Designing a minibinder against the biofilm protein TabA

The binder covers a patch of bacterial TabA where strands and neighbouring loops mix hydrophobic side chains with charges of both signs. It is a helical protein of 92 residues.

Target sequence: MFLSDLTSWRARTPVLPQAVARALAALETRALDTLPPGRYPLDEEGMFLLIQELVTRPLADSRPEAHRDHADIQIVLAGRERFGMAAPDAALAPVDDLLATRDIAFYPTPTREWFVDLQPGQLAIFYPGDLHRPCVAVDAPAPVRKAVVKIHRRLLGL

Starting binder: SAKEVLRAAFEVFERNVKANPEAFKGLFKFAGSTKNPKDATKEEIEEVFLRLIKKSKKLDKRELSKILDPDEDFSFHVQLVDPLRYLYRLLK

All structures and outcomes here are model predictions, not experimental measurements. Each variant is built on the running best and compared with it, beginning with the starting binder. Swaps always refer to binder residues.

Would R15→Y, in helix 1, compromise the binder's hold on TabA? Prediction: yes, severely. R15 forms a salt bridge with the target's E53, which neutral tyrosine cannot replace. The variant has no reliable pose, suggesting that this charge pair helps anchor the helix.

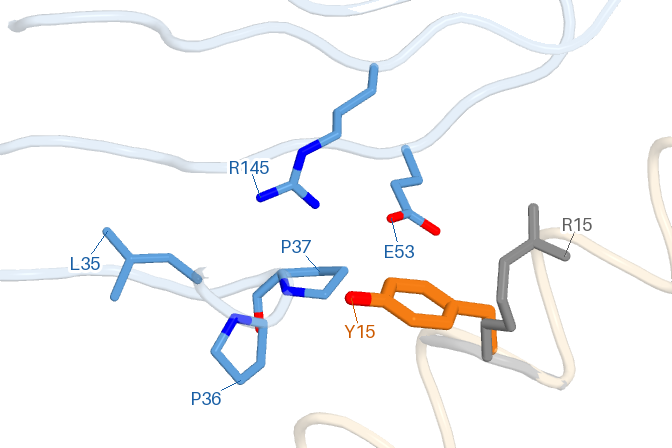
R15→Y overlaid on the earlier pose near the target's P37 and E53, with the old side chain grey, the new one orange and target residues blue. In every panel, a dashed line is a polar contact in that particular model; the text follows the consensus of the predictions, so the two can differ.

Is complex formation favoured or disfavoured by the loop swap P70→L? Prediction: neither. The proline only grazes the target's R102, and leucine finds no lasting partner, so this position probably contributes little. The starting binder stays.

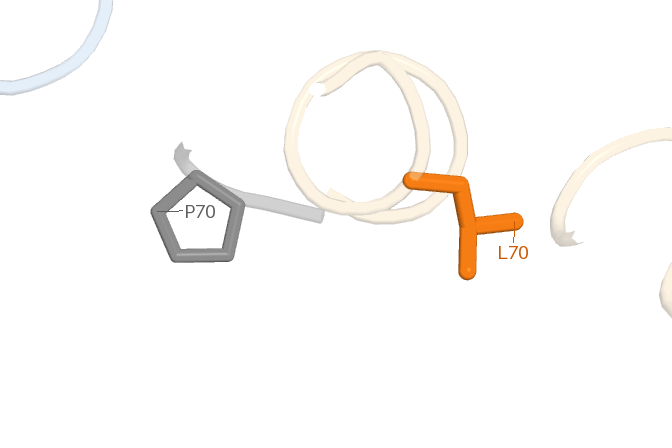
P70→L, with no target residue near enough to draw.

If D73→R went into that loop, would the complex be more or less stable? Prediction: about equally stable. Aspartate brushes the target's R39 and L50, while arginine lies against its R102. The pose shifts, with gains and losses that may cancel, and the swap is not kept.

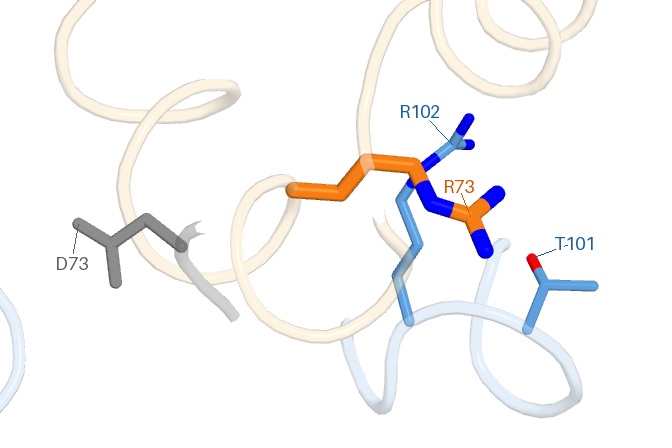
D73→R beside the target's T101 and R102.

Is pairing R15→E with Y86→M, in helix 5, likely to harm binding? Prediction: yes, badly. Glutamate replaces the partner of the target's E53 with a like charge, and methionine loses the tyrosine's contacts with the target's R57, P58 and D61. The binder shifts, and either swap could be responsible.

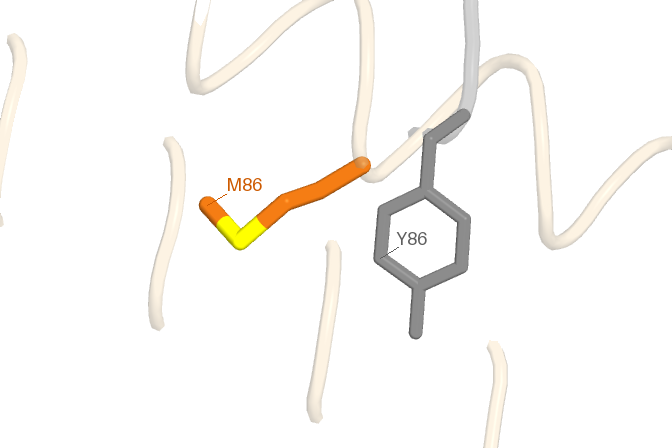
Y86→M, with no target residue within drawing range.

Would R15→E together with S65→E, in helix 4, compromise the hold? Prediction: yes, greatly. The original residues make a salt bridge to the target's E53 and hydrogen bonds to its R102, whereas the variant has no dependable pose. Losing R15 could suffice, so little can be concluded about position 65.

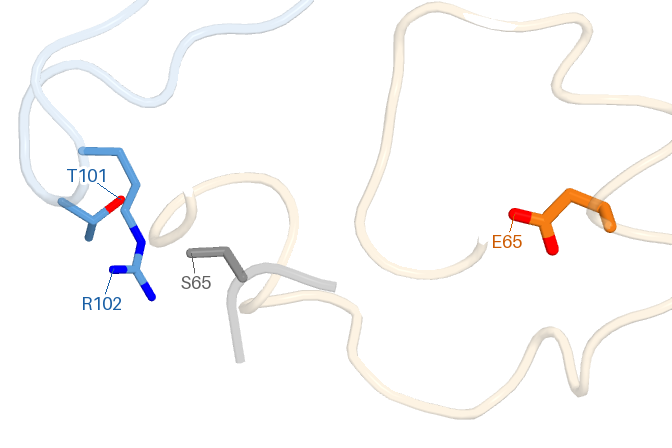
S65→E overlaid on the earlier pose near the target's T101 and R102.

Does N16→D, in helix 1, favour or disfavour complex formation? Prediction: it strongly disfavours it. Asparagine rests against the target's P37 and hydrogen-bonds to the backbone of its E53. Aspartate lacks the amide's hydrogen-bond donor and brings negative charge near that glutamate, which may explain why no convincing pose emerges.

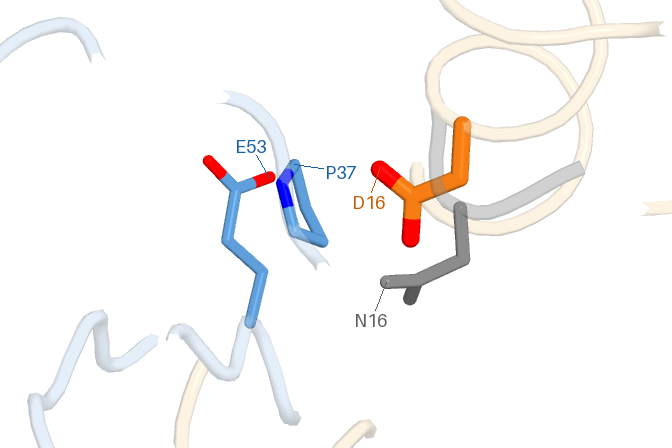
N16→D overlaid on the earlier pose by the target's P37 and E53.

With A8→W and A19→I in helix 1, would the complex be more or less stable? Prediction: far less stable. A8 skims the target's V55 and P143, and A19 touches its P37. No trustworthy pose remains. Crowding is plausible, but neither larger side chain is tested alone.

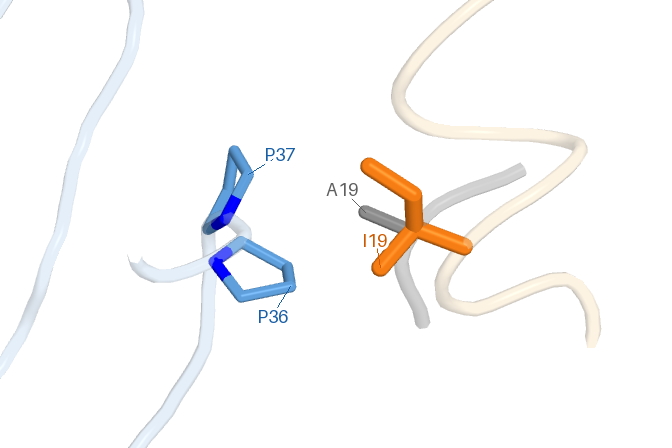
A19→I next to the target's P36 and P37.

Is combining S65→D with S75→D, in helix 5, likely to harm binding? Prediction: no, it should help. D65 forms a salt bridge with the target's R102, where serine made hydrogen bonds. Position 75 trades contact with the target's I104 for its L50 and a salt bridge to its K150, though the target's acidic E65 is also close. Charge pairing probably helps, but the credit cannot be divided. This becomes the running best.

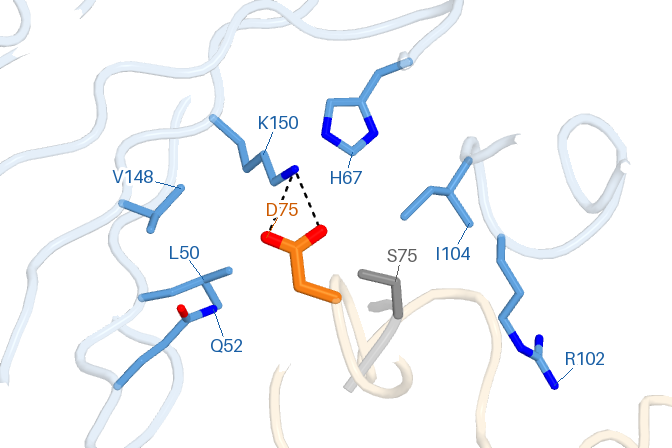
S75→D among the target's L50, I104 and K150.

Would K61→E in helix 4, plus F74→E in helix 5, compromise the hold? Prediction: yes, severely. Position 61 loses its contact with the target's L98. E74 gains a salt bridge to the target's K150, where phenylalanine had no stable partner in this pose. That pairing does not rescue the variant, and the cause of the drop is unclear.

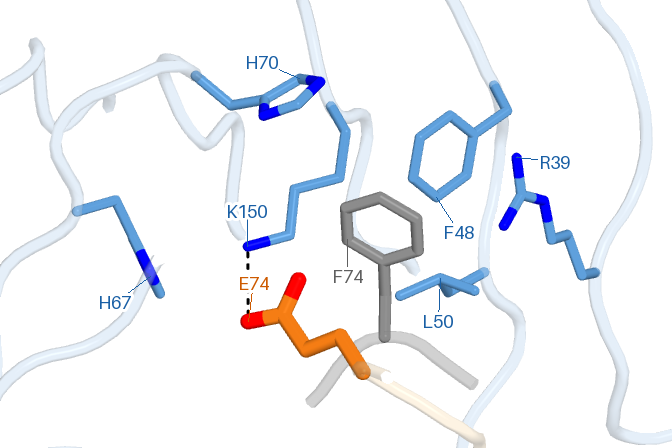
F74→E near the target's R39, L50 and K150.

Is complex formation favoured or disfavoured by P83→Q, in helix 5? Prediction: favoured. Proline lies against the target's R57, while glutamine meets its V55. Elsewhere, the binder's D65 and D73 gain hydrogen bonds to the target's T101 and Q52, respectively. Removing a proline may let the helix settle better. This is the new running best.

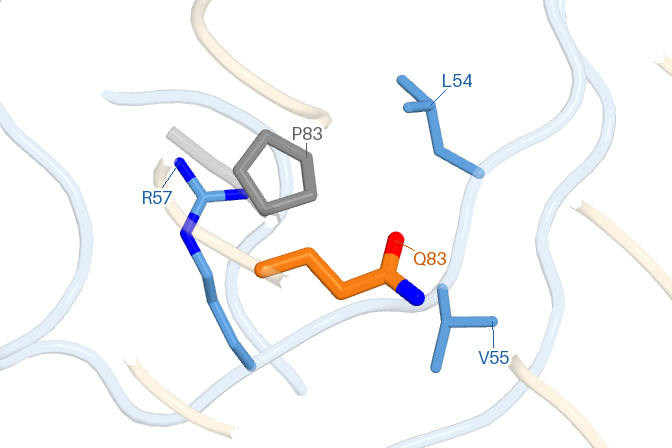
P83→Q beside the target's L54, V55 and R57.

If K61→F went in, would the complex be more or less stable? Prediction: about equally stable. Lysine touches the target's L98 and F106 and pairs with its D96, but sits near its positive R63. Phenylalanine keeps the packing and sheds both attraction and repulsion, apparently an even trade. K61 stays.

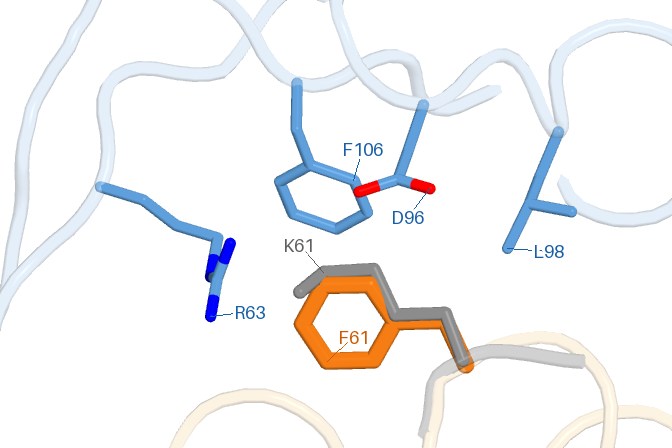
K61→F among the target's R63, D96, L98 and F106.

Is F76→D, in helix 5, likely to harm binding? Prediction: yes, it probably does. The ring lies across the target's Q52 and L54. Aspartate hydrogen-bonds to Q52 but leaves L54, suggesting that hydrophobic cover is worth more here than a polar bond.

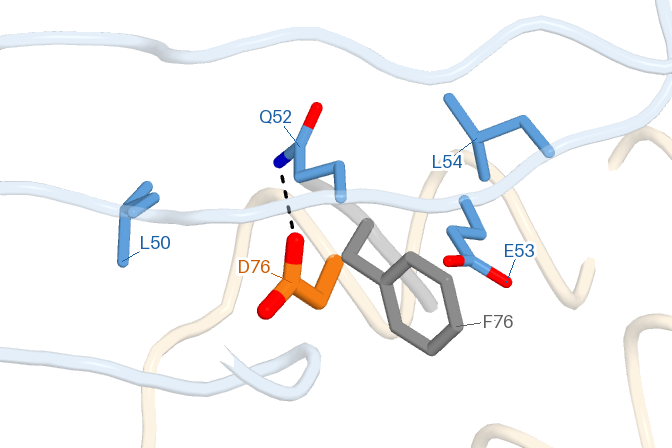
F76→D by the target's Q52 and L54.

Would V12→P, in helix 1, along with F74→L compromise the hold? Prediction: yes, it would likely loosen. V12 nestles among the target's E53, L54, V55 and P143, while proline keeps only E53 and may distort the helix. In the running best, F74 touches the target's L98, R102 and I104, but leucine retains only R102. Either loss could matter.

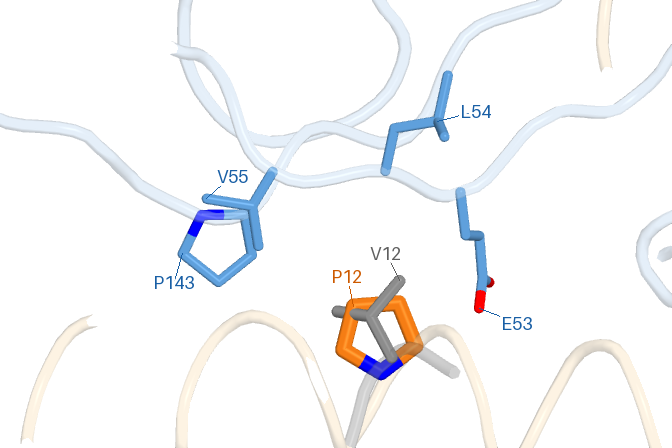
V12→P near the target's E53, L54, V55 and P143.

Does the loop swap D69→E favour or disfavour complex formation? Prediction: neither. Both residues hydrogen-bond to the target's R102 through their own backbone, so side-chain length probably matters little. D69 stays.

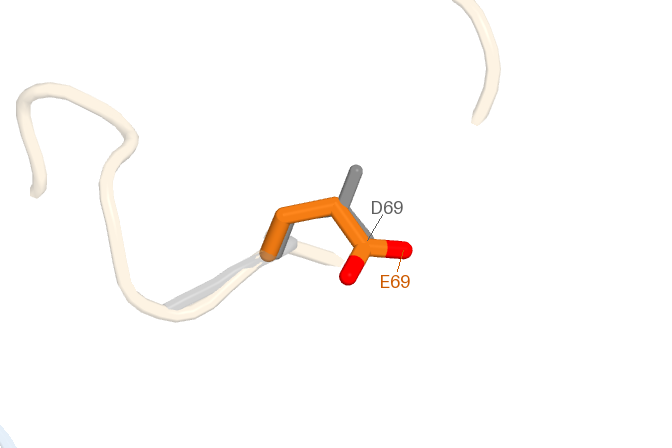
D69→E, with no target residue close enough to show.

With A19→K and F74→Y, would the complex be more or less stable? Prediction: much the same, so neither is kept. Lysine still touches the target's P37, suggesting that position 19 has room for more than alanine. Tyrosine preserves aromatic contact with the target's R102 and I104, exchanging its L98 for F106.

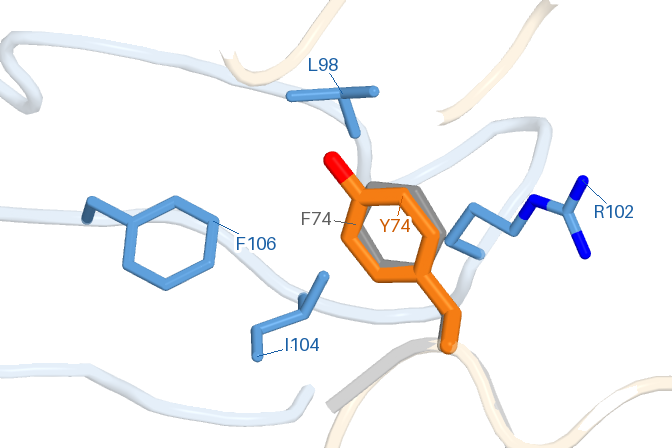
F74→Y among the target's L98, R102, I104 and F106.

The best design overall carries S65→D, S75→D and P83→Q. It is predicted to bind far better than the starting binder, with a confidently modelled interface.

Final binder: SAKEVLRAAFEVFERNVKANPEAFKGLFKFAGSTKNPKDATKEEIEEVFLRLIKKSKKLDKRELDKILDPDEDFDFHVQLVDQLRYLYRLLK

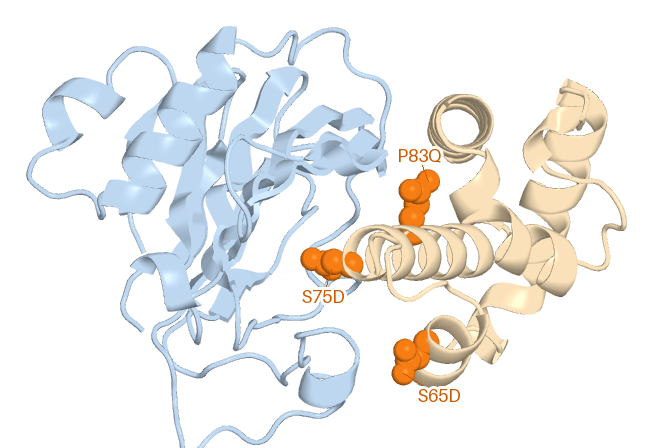
The final complex, with the target pale blue, the binder pale orange and the changed side chains as orange spheres.

So what does TabA want? In binder helix 1, the predictions favour arginine at 15 and a neutral amide at 16, both engaging the target's E53, with V12 covering the hydrophobic residues beside it. In helix 5, they favour F76 over the target's L54 and glutamine over proline at 83. Aromatics at 74 and 86 also look useful, though they are only changed alongside other swaps.

Aspartates at binder positions 65 and 75 are favoured as a pair. D65 keeps its salt bridge to the target's R102 in the final model, whereas D75's bridge to the target's K150 is absent. Binder position 61 accepts lysine or phenylalanine, and 69, 70 and 73 tolerate the swaps tried.

The predictions argue against removing R15 or putting aspartate at 16 or 76. More tentatively, they discourage tryptophan at 8, proline at 12 and glutamate at 61.